# Stepwise mutation of a minibinder against a Nudix hydrolase domain-containing protein

The target is a Nudix hydrolase domain-containing protein from a Flavobacteriales bacterium.

Target sequence: MRKDIHIPKVEGVSMAVVKETDNVDAEWGVYLINHKTVELKNIIVASKGYGNINDEEIKTSTLRHFHDEVGANSFQKIEKIMPDVFGLNNEYMLTFYIDGVIHDRKYIFVPDSVLEDNLIQIPLVERPGILIR

Starting binder sequence: NEQEKLIERLFGDDDPEEFVKFLEKFIKFLKRSLKKTDDEEFKEVLRILIAVAEKYLEEYKELLKNQ

The two are predicted to dock like this:
């Protein structure tokens, strides 16, 4: 029986919801941030929203994004995100390869976590946002 | 197998038409990746993924024919 490889938690790869402009009608984006000193290859992100808004159960369509690579100490915008979904769970399922080894991690922006009072400067992107390390 | 689990995790939806669209885009992406890499070990991973994705594509196209 082949032994299951212990897959360590994905570290050094973050997701962020970033405020793109300073105005009240700002555009927002979701970013993948590679803090590692190695390139991530064959990146796949699946995003979906679910939860309740105004006591109505909601489930969005699943969106899928493919990127060839994200360089060391770099970032990639994954998608635009609209404030009207900030009240949902916004789930991002990430997969990528390093040296032919697959890694995956789930990131969930919980309901109402994307708030002006919670914004920080996002590393590498250097714009305000909400970070999941 | 691990490749099947990956594809199922990335899809997460039971709409066959959307799954077919995903698989077509995914296969194109994998084939492009296969051409770009010099890593023989990674090429083998990609070949397996492509084979599994093509199998799912065929299965779900048949499912749509029966509707």
């Amino acid at each position: 029986m082949r032994k299951d490889i212990h897959i360590p938690k994905v570290e050094g790869v973050s997701m962020a919801v970033v405020k793109e402009t300073d105005n009240v009608d700002a555009e927002w984006g979701v970013y993948l941030i590679n803090h590692k000193t190695v390139e991530l290859k064959n990146i796949i992100v699946a995003s979906k929203g679910y939860g309740n808004i105004n006591d109505e159960e909601i489930k969005t369509s699943t969106l899928r994004h493919f990127h060839d690579e994200v360089g060391a100490n770099s970032f990639q915008k994954i998608e635009k995100i609209m404030p009207d979904v900030f009240g949902l769970n916004n789930e991002y399922m990430l997969t990528f390869y390093i040296d032919g080894v697959i890694h995956d991690r789930k990131y969930i922006f919980v309901p109402d976590s994307v708030l002006e009072d919670n914004l920080i400067q996002i590393p590498l992107v250097e714009r305000p946002g909400i970070l999941i390390r | 197998n691990e490749q099947e689990k990956l594809i199922e995790r990335l899809f997460g939806d039971d709409d066959p038409e959307e799954f077919v669209k995903f698989l077509e885009k995914f296969i194109k992406f994998l084939k492009r990746s296969l051409k770009k890499t010099d890593d023989e070990e990674f090429k083998e991973v990609l070949r397996i993924l492509i084979a599994v994705a093509e199998k799912y594509l065929e299965e779900y196209k048949e499912l749509l024919k029966n509707q």

All structures and changes in binding described here are predictions, not measurements.

## 1. Leu6 to Met, Phe29 to Ser, Leu46 to Ile

The starting binder is the first baseline. Its Leu6 rests on target Thr95 and Ile102, its Phe29 lies against target Asn42, Ile44, Phe66, His67 and Asp68, and its Leu46 grazes target Asn42. There is reason to expect that the three mutations weaken binding, and they are dropped.

The variant has no reliably modelled placement. Replacing a broad aromatic ring with a small serine is the likeliest cause, although it is not tested alone.

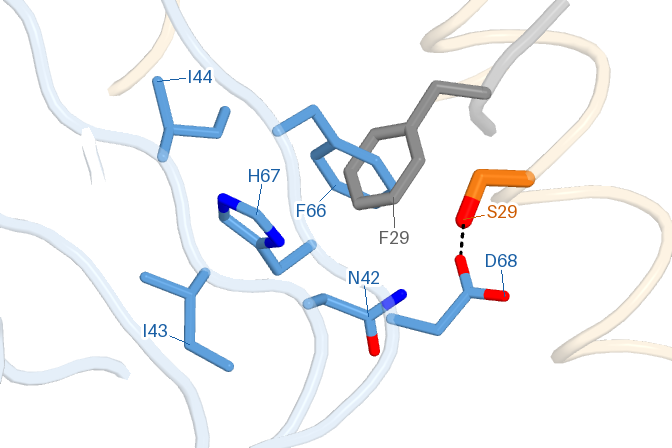
Phe29 to Ser near target Asn42, Ile44, Phe66, His67 and Asp68, with the old side chain gray, the new one orange and target residues blue. Only one of the repeated predictions is pictured each time, with dashes for its possible hydrogen bonds; the text counts only contacts that most of the models share.

## 2. Phe11 to Leu, Phe26 to Glu, Phe29 to Lys

Binder Phe11 meets target Arg64 through packing and a backbone hydrogen bond, while binder Phe26 and Phe29 both cover target Ile44 and Phe66. The predicted effect of mutating all three is reduced binding, so the baseline stands.

No dependable pose emerges. Putting two charges where rings covered a hydrophobic patch probably costs packing and makes water harder to shed.

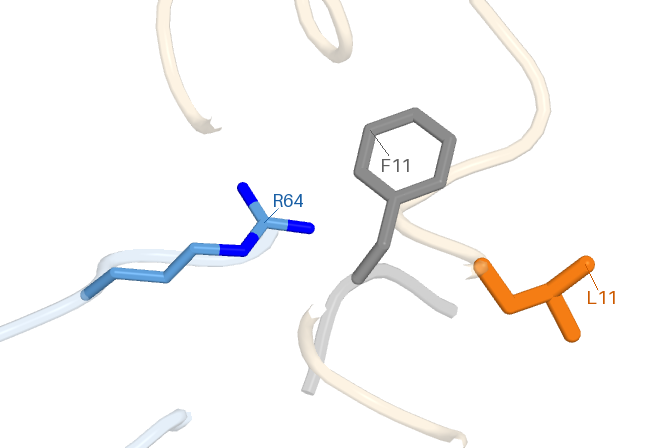
Phe11 to Leu beside target Arg64, with the variant laid onto the baseline pose.

## 3. Leu10 to His

Leu10, in the binder's first helix, touches target Ile44 and makes a backbone hydrogen bond to target Arg64. The complex bearing His10 is likely looser than the baseline complex, and leucine stays.

The new contacts are uncertain. A polar imidazole is plausibly a poorer partner than leucine for the target's aliphatic Ile44.

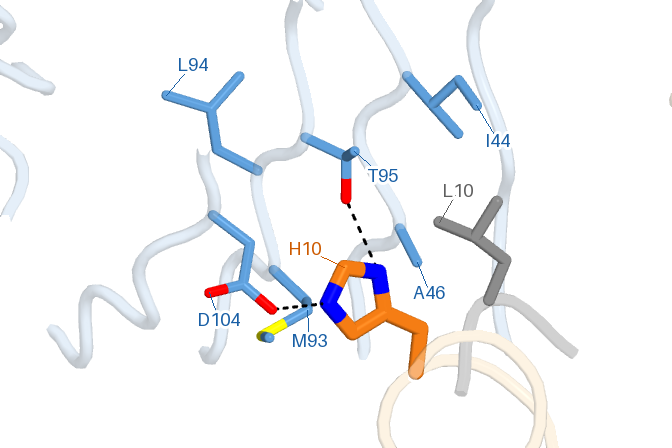
Leu10 to His near target Ile44, Ala46, Met93 and Thr95.

## 4. Phe22 to Val, Leu63 to Ile

The mutations fall on binder Phe22, which leans on target Arg64 and Phe66, and binder Leu63, which has no lasting target contact. The computed outcome for binding is essentially no change, and neither is kept.

Val22 still reaches Arg64, but the pose shifts. Binder residues 22 and 26 lose target Phe66, while binder Gln3, Leu6 and Leu10 gain target Ile5, Asp104 and Thr95, respectively. Gains may offset losses, and the ring at position 22 appears dispensable.

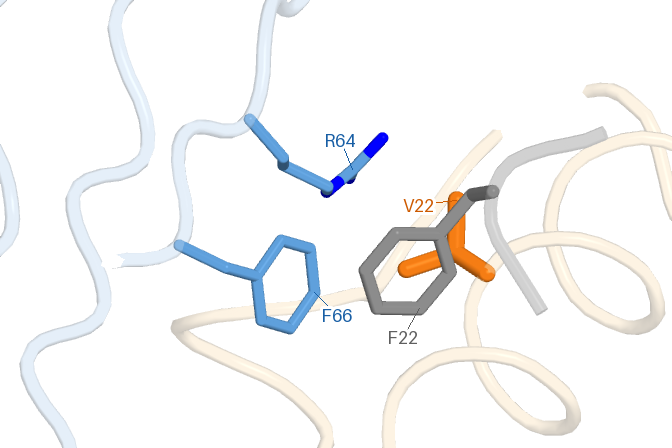
Phe22 to Val beside target Arg64 and Phe66.

## 5. Phe19 to Ala, Phe29 to Trp

In the binder's second helix, Phe19 makes no persistent target contact, whereas Phe29 spans target Asn42, Ile44, Phe66, His67 and Asp68. The Ala19 and Trp29 variant is predicted to bind much more strongly and becomes the baseline.

Trp29 keeps the packing against Asn42, Ile44, Phe66 and His67 and hydrogen-bonds to Asp68. Binder Arg32 loses its salt bridge to that aspartate, and binder Phe22 leaves Phe66. An indole offers both a wide nonpolar face and an NH donor, which probably suits this patch, though Ala19 may also contribute.

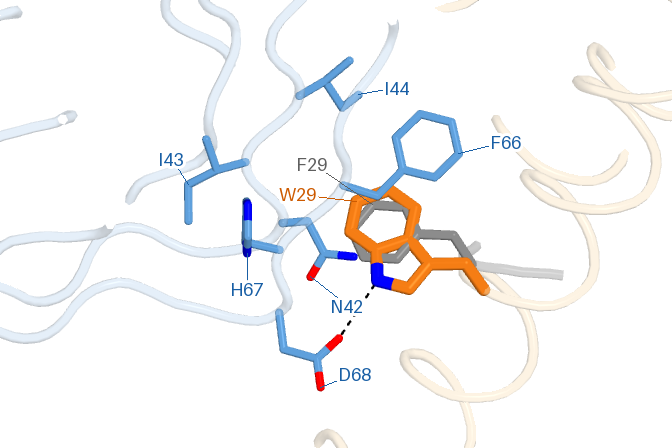
Phe29 to Trp against target Asn42, Ile44, Phe66, His67 and Asp68.

## 6. Phe42 to Leu

Phe42, in the binder's third helix, contacts target Lys41, Asn42, Tyr97 and Gly100. There is reason to expect that leucine here strengthens binding, and it is carried forward.

Leu42 retains Lys41 and Tyr97. Binder Leu49 now reaches Tyr97 too, and binder Asp39 sits near the like-charged target Asp99. The smaller side chain may let the helix settle more closely on the tyrosine.

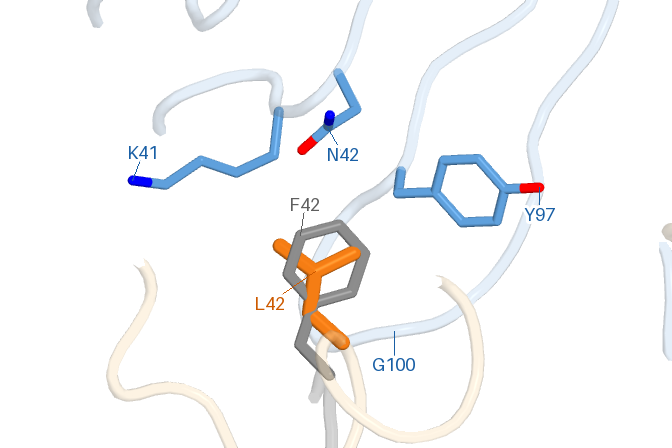
Phe42 to Leu among target Lys41, Asn42, Tyr97 and Gly100.

## 7. Phe22 to Tyr, Phe26 to His

Binder Phe22 lies along target Arg64, and binder Phe26 covers target Ile44 and Phe66. The prediction for this pair of mutations is sharply reduced binding, and both are discarded.

The binder cannot be placed with confidence. Since position 22 tolerates valine in step 4, suspicion falls mainly on His26, a polar ring at a hydrophobic patch.

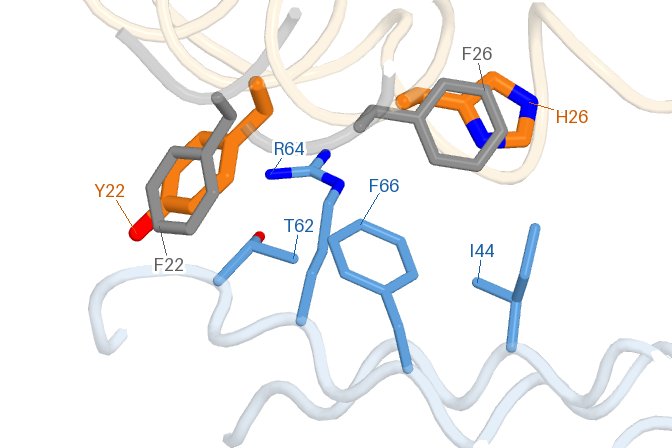
Phe26 to His and Phe22 to Tyr near target Ile44, Thr62, Arg64 and Phe66.

## 8. Leu10 to His

This mutation recurs on the baseline carrying Ala19, Trp29 and Leu42, where Leu10 still contacts target Ile44 and Arg64. The resulting complex is predicted to be far looser, so leucine remains.

His10 keeps both contacts, touches target Met93 and hydrogen-bonds to target Thr95, while binder Arg9 loses its own bond to Thr95. The added contacts probably fail to repay the burial of a polar ring.

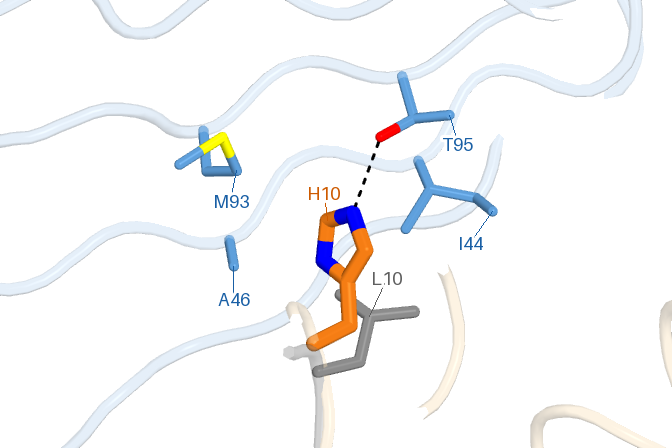
Leu10 to His among target Ile44, Ala46, Met93 and Thr95.

## 9. Asp14 to Met, Leu46 to Tyr

The changes affect binder Asp14, a loop residue salt-bridged to target Arg64, and binder Leu46, which only brushes target Asn42. The expected outcome for binding is a steep decline, leaving the baseline unchanged.

No trustworthy pose shows why. Tyrosine may be too bulky for position 46, and Arg64 loses an acidic partner with no new one supplied.

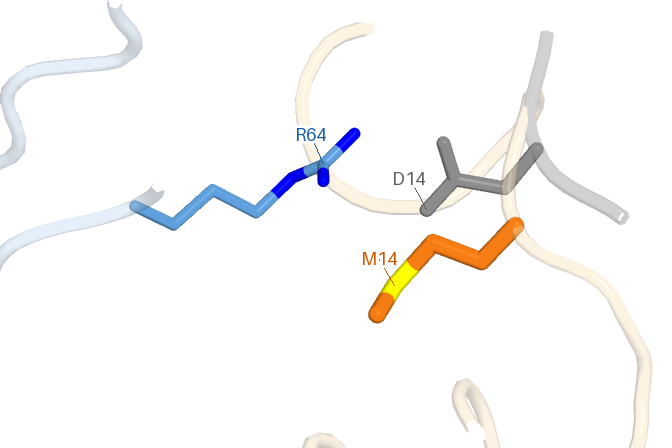
Asp14 to Met beside target Arg64.

## 10. Lys36 to Tyr, Asp39 to Asn

Binder Lys36 forms a salt bridge with target Asp68, and binder Asp39 lies near target Asp99. The Tyr36 and Asn39 variant is expected to bind far less strongly and is set aside.

Its placement is unresolved. Asn39 should ease charge repulsion, so the lost lysine is the more obvious explanation, but Asp39 might also support the binder's loop.

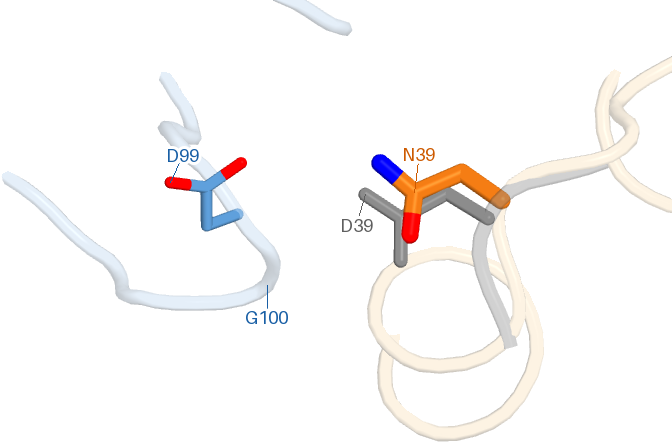
Asp39 to Asn near target Asp99 and Gly100, with the variant superimposed on the baseline pose.

## 11. Leu10 to His, Ser33 to Leu, Val45 to Ile

Binder Leu10 touches target Ile44, binder Ser33 hydrogen-bonds to target Asn42, and binder Val45 rests on target Tyr97 and Gly100. There is reason to expect that these mutations make binding much weaker, and none is retained.

His10 again bonds to target Thr95 in place of binder Arg9. Leu33 trades the Asn42 bond for contact with the target's charged Asp68. Ile45 keeps valine's partners, but binder Leu42 loses Tyr97. Given step 8, histidine alone could explain the result.

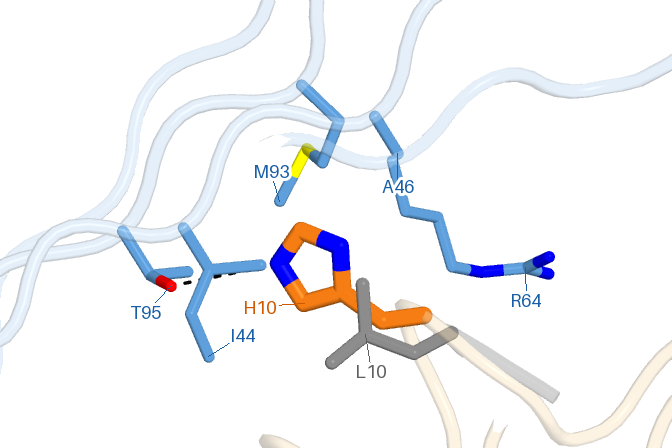
Leu10 to His with target Ile44, Ala46, Arg64, Met93 and Thr95.

## 12. Gln3 to Glu, Leu6 to Ser, Arg9 to Ile

Along the binder's first helix, Gln3 skims target Tyr97 and Leu6 covers target Thr95 and Ile102. Binder Arg9 lies against target Met93, hydrogen-bonds to Thr95 and pairs with target Asp104. The predicted effect of the three mutations is greatly reduced binding, and the baseline holds.

No convincing complex is obtained. Serine offers little nonpolar surface, and isoleucine cannot make arginine's polar interactions, so the helix probably loses much of its grip.

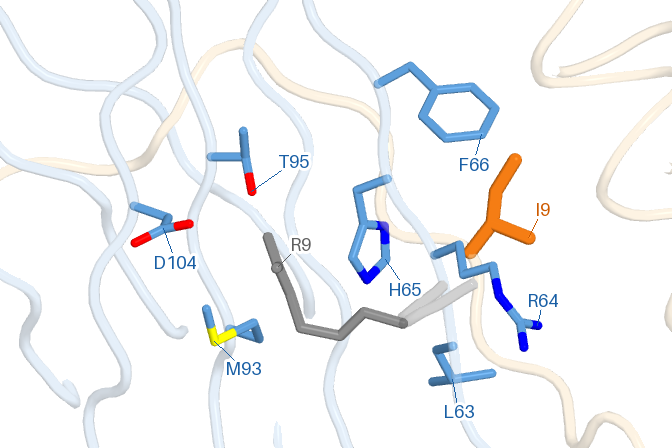
Arg9 to Ile near target Met93, Thr95 and Asp104, with the variant overlaid on the baseline pose.

## 13. Gln3 to Leu, Asp39 to Asn, Val45 to Leu

Binder Gln3 lightly touches target Tyr97, binder Asp39 neighbours target Asp99, and binder Val45 fits against target Tyr97 and Gly100. The mutated complex is modelled as much looser than the baseline complex and is not pursued.

Without a reliable pose, the cause stays open. Leucine may crowd the space that valine fills, and Asn39 is shared with the weakened variant of step 10.

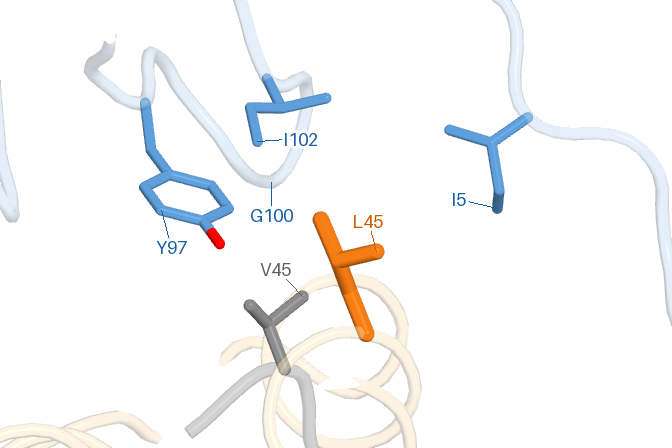
Val45 to Leu near target Ile5, Tyr97, Gly100 and Ile102.

## 14. Lys25 to Glu, Leu49 to Trp

This step alters binder Lys25, at the fringe of target Phe66, and binder Leu49, which presses on target Tyr97. The computed outcome for binding is a large decline, and both original residues stay.

Glu25 remains peripheral, while Trp49 hydrogen-bonds to Tyr97 instead of packing against it. Binder Arg9 and Ser33 lose their hydrogen bonds to target Thr95 and Asn42. The bulky indole may unsettle the interface, although the charge reversal could also matter.

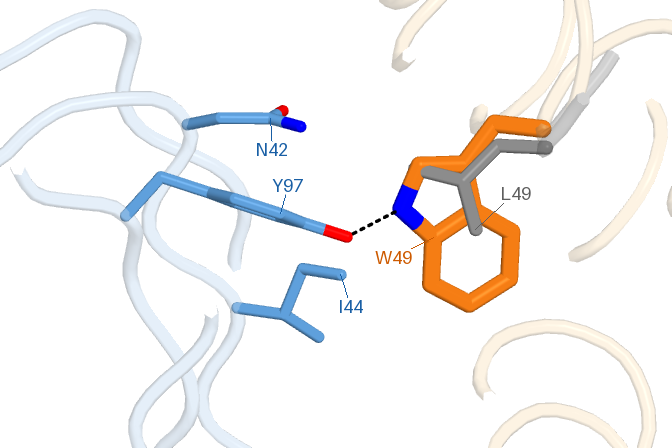
Leu49 to Trp near target Asn42, Ile44 and Tyr97.

## 15. Glu2 to Thr, Trp29 to Met, Glu41 to Met

Binder Glu2 touches target Ile102, binder Trp29 covers the target patch around Ile44 and bonds to target Asp68, and binder Glu41 grazes target Asp99 and Gly100. The triple variant is predicted to bind far less strongly and is dropped.

It adopts a different pose. Thr2 engages target Asp4 and Ile7, Met29 keeps only target Asn42 and Phe66, and Met41 has no stable partner. Losing the indole probably removes an anchor.

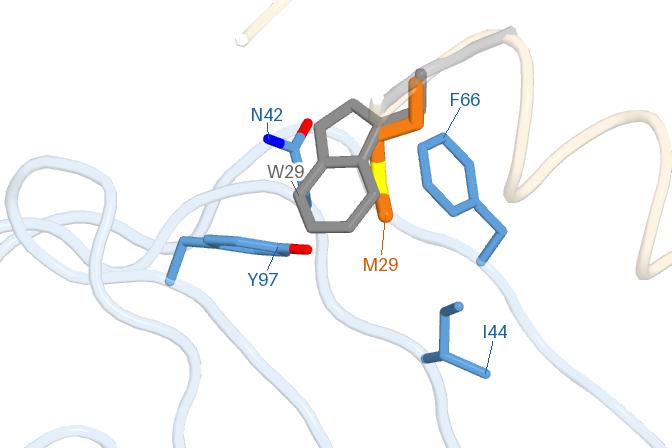
Trp29 to Met near target Asn42, Ile44, Phe66 and Tyr97, with the baseline binder laid onto the new pose.

## 16. Asp14 to Ala, Phe22 to Asp, Ala51 to Lys

Binder Asp14 and Phe22 both meet target Arg64, by a salt bridge and by packing respectively, while binder Ala51 has no regular target contact. There is reason to expect that the three mutations make binding stronger, and all enter the baseline.

Asp22 takes over the salt bridge, Ala14 scarcely reaches Arg64, and Lys51 stays off the interface. A carboxylate on a helix may hold the arginine more steadily than one on a loop, but the mutations are not tested separately.

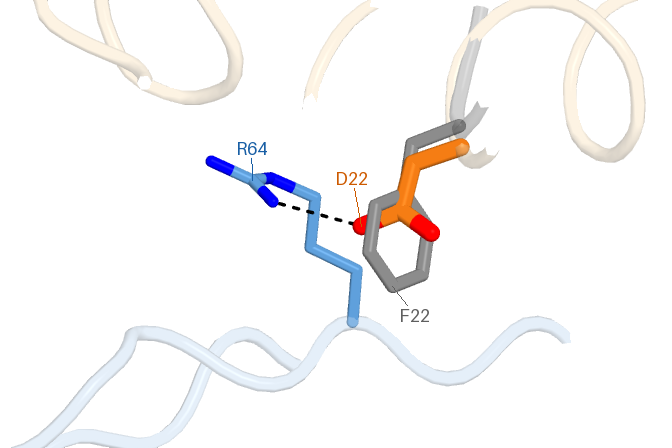
Phe22 to Asp beside target Arg64.

## 17. Lys5 to Ile, Ala14 to Val

Binder Lys5 has no consistent target partner, and binder Ala14 is in marginal contact with target Arg64. The prediction is that mutating them does little to binding, so the baseline is retained.

The binder's new Ile5 touches the target's own Ile5, Val14 remains marginal, and binder Glu18 gains a salt bridge to Arg64. These additions may be too exposed to solvent to help.

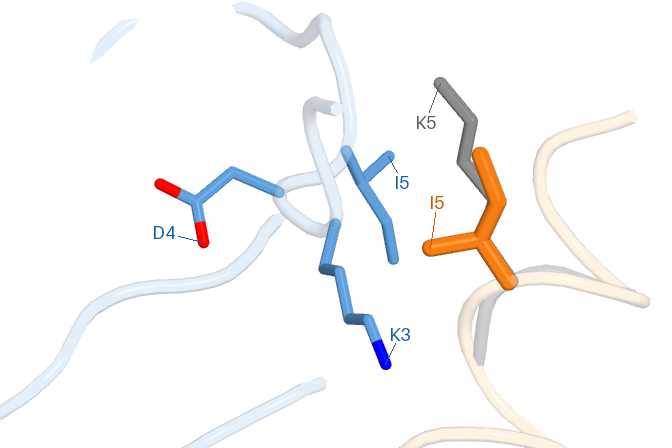
Binder Lys5 to Ile near target Lys3, Asp4 and Ile5.

## 18. Ser33 to Asp, Leu46 to Glu

Binder Ser33 hydrogen-bonds to target Asn42, which binder Leu46 just reaches. The complex bearing Asp33 and Glu46 is expected to be far looser than the baseline complex, and neither is adopted.

Both acids hydrogen-bond to Asn42, but Asp33 lies close to target Asp68, and binder Gln3 loses a hydrogen bond to target Tyr97. Repulsion and partial burial of the carboxylates probably outweigh the gains, which include a restored bridge from binder Arg32 to Asp68.

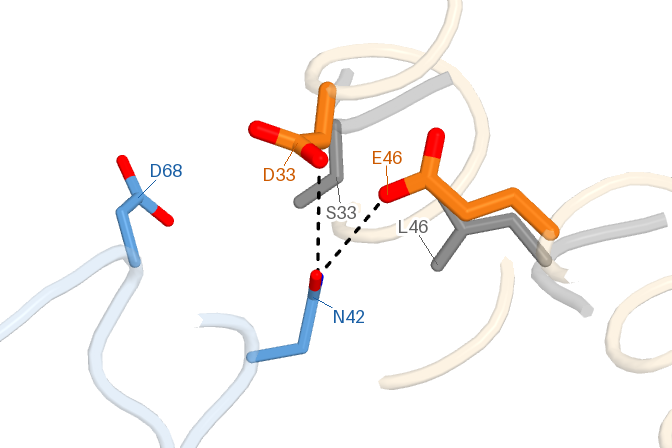
Ser33 to Asp and Leu46 to Glu near target Asn42 and Asp68.

## 19. Leu6 to Lys

A single change is made at binder Leu6, which sits on target Thr95 and Ile102. The predicted outcome for binding is a decline, and leucine is kept.

Lys6 preserves that packing and adds a hydrogen bond to Thr95 and a salt bridge with target Asp104. However, binder Glu2 leaves Ile102 and binder Arg9 leaves target Met93. Lysine may compete with Arg9 for the same partners while bringing charge into a site better suited to leucine.

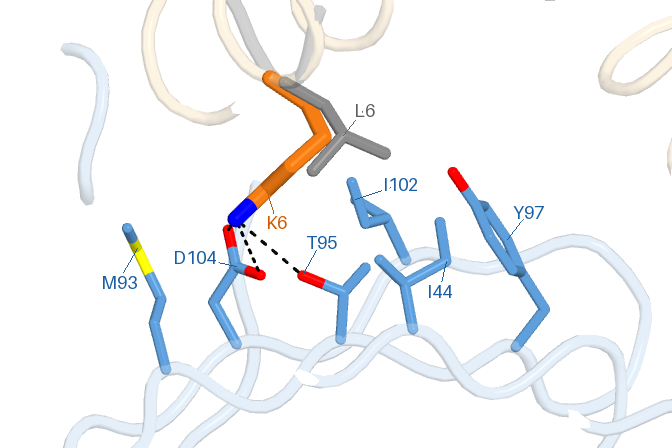
Leu6 to Lys among target Met93, Thr95, Ile102 and Asp104.

## The best design and what the target favors

The best design is the baseline from step 16, predicted to bind far more strongly than the start. It carries Asp14 to Ala, Phe19 to Ala, Phe22 to Asp, Phe29 to Trp, Phe42 to Leu and Ala51 to Lys.

Final binder sequence: NEQEKLIERLFGDADPEEAVKDLEKFIKWLKRSLKKTDDEELKEVLRILIKVAEKYLEEYKELLKNQ

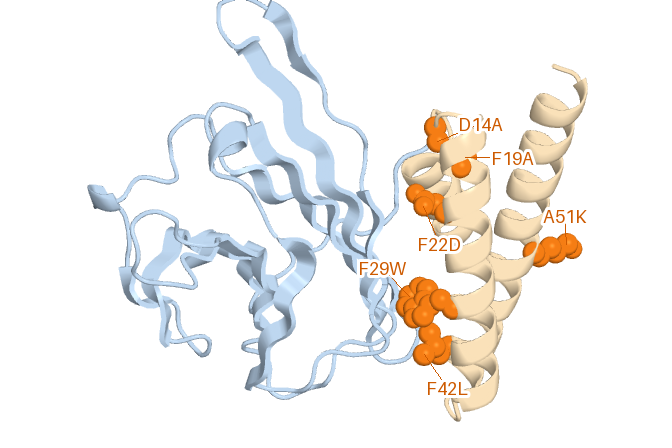
The final complex, with the target pale blue, the binder pale orange and side chains that differ from the start as orange spheres.

The predictions favor a nonpolar centre, with binder Leu10 on target Ile44, and binder Phe26 and Trp29 across target Ile44 and Phe66. The tryptophan also bonds to target Asp68. On the flanks, they favor modest aliphatic side chains: binder Leu6 on target Thr95 and Ile102, and binder Leu42, Val45 and Leu49 around target Tyr97. Complementary polar groups complete the interface, with binder Arg9, Asp22, Ser33 and Lys36 facing target Asp104, Arg64, Asn42 and Asp68, respectively.

The clearest things to avoid in the binder, each tested alone, are histidine at position 10, lysine at 6 and phenylalanine in place of leucine at 42. Combined mutations also argue, less firmly, against polar residues at 26, nonaromatic residues at 29, added bulk at 45, 46 or 49, and acids at 33 and 46. Extra hydrogen bonds and salt bridges do not by themselves improve predicted binding, and appear most useful when the hydrophobic centre stays intact.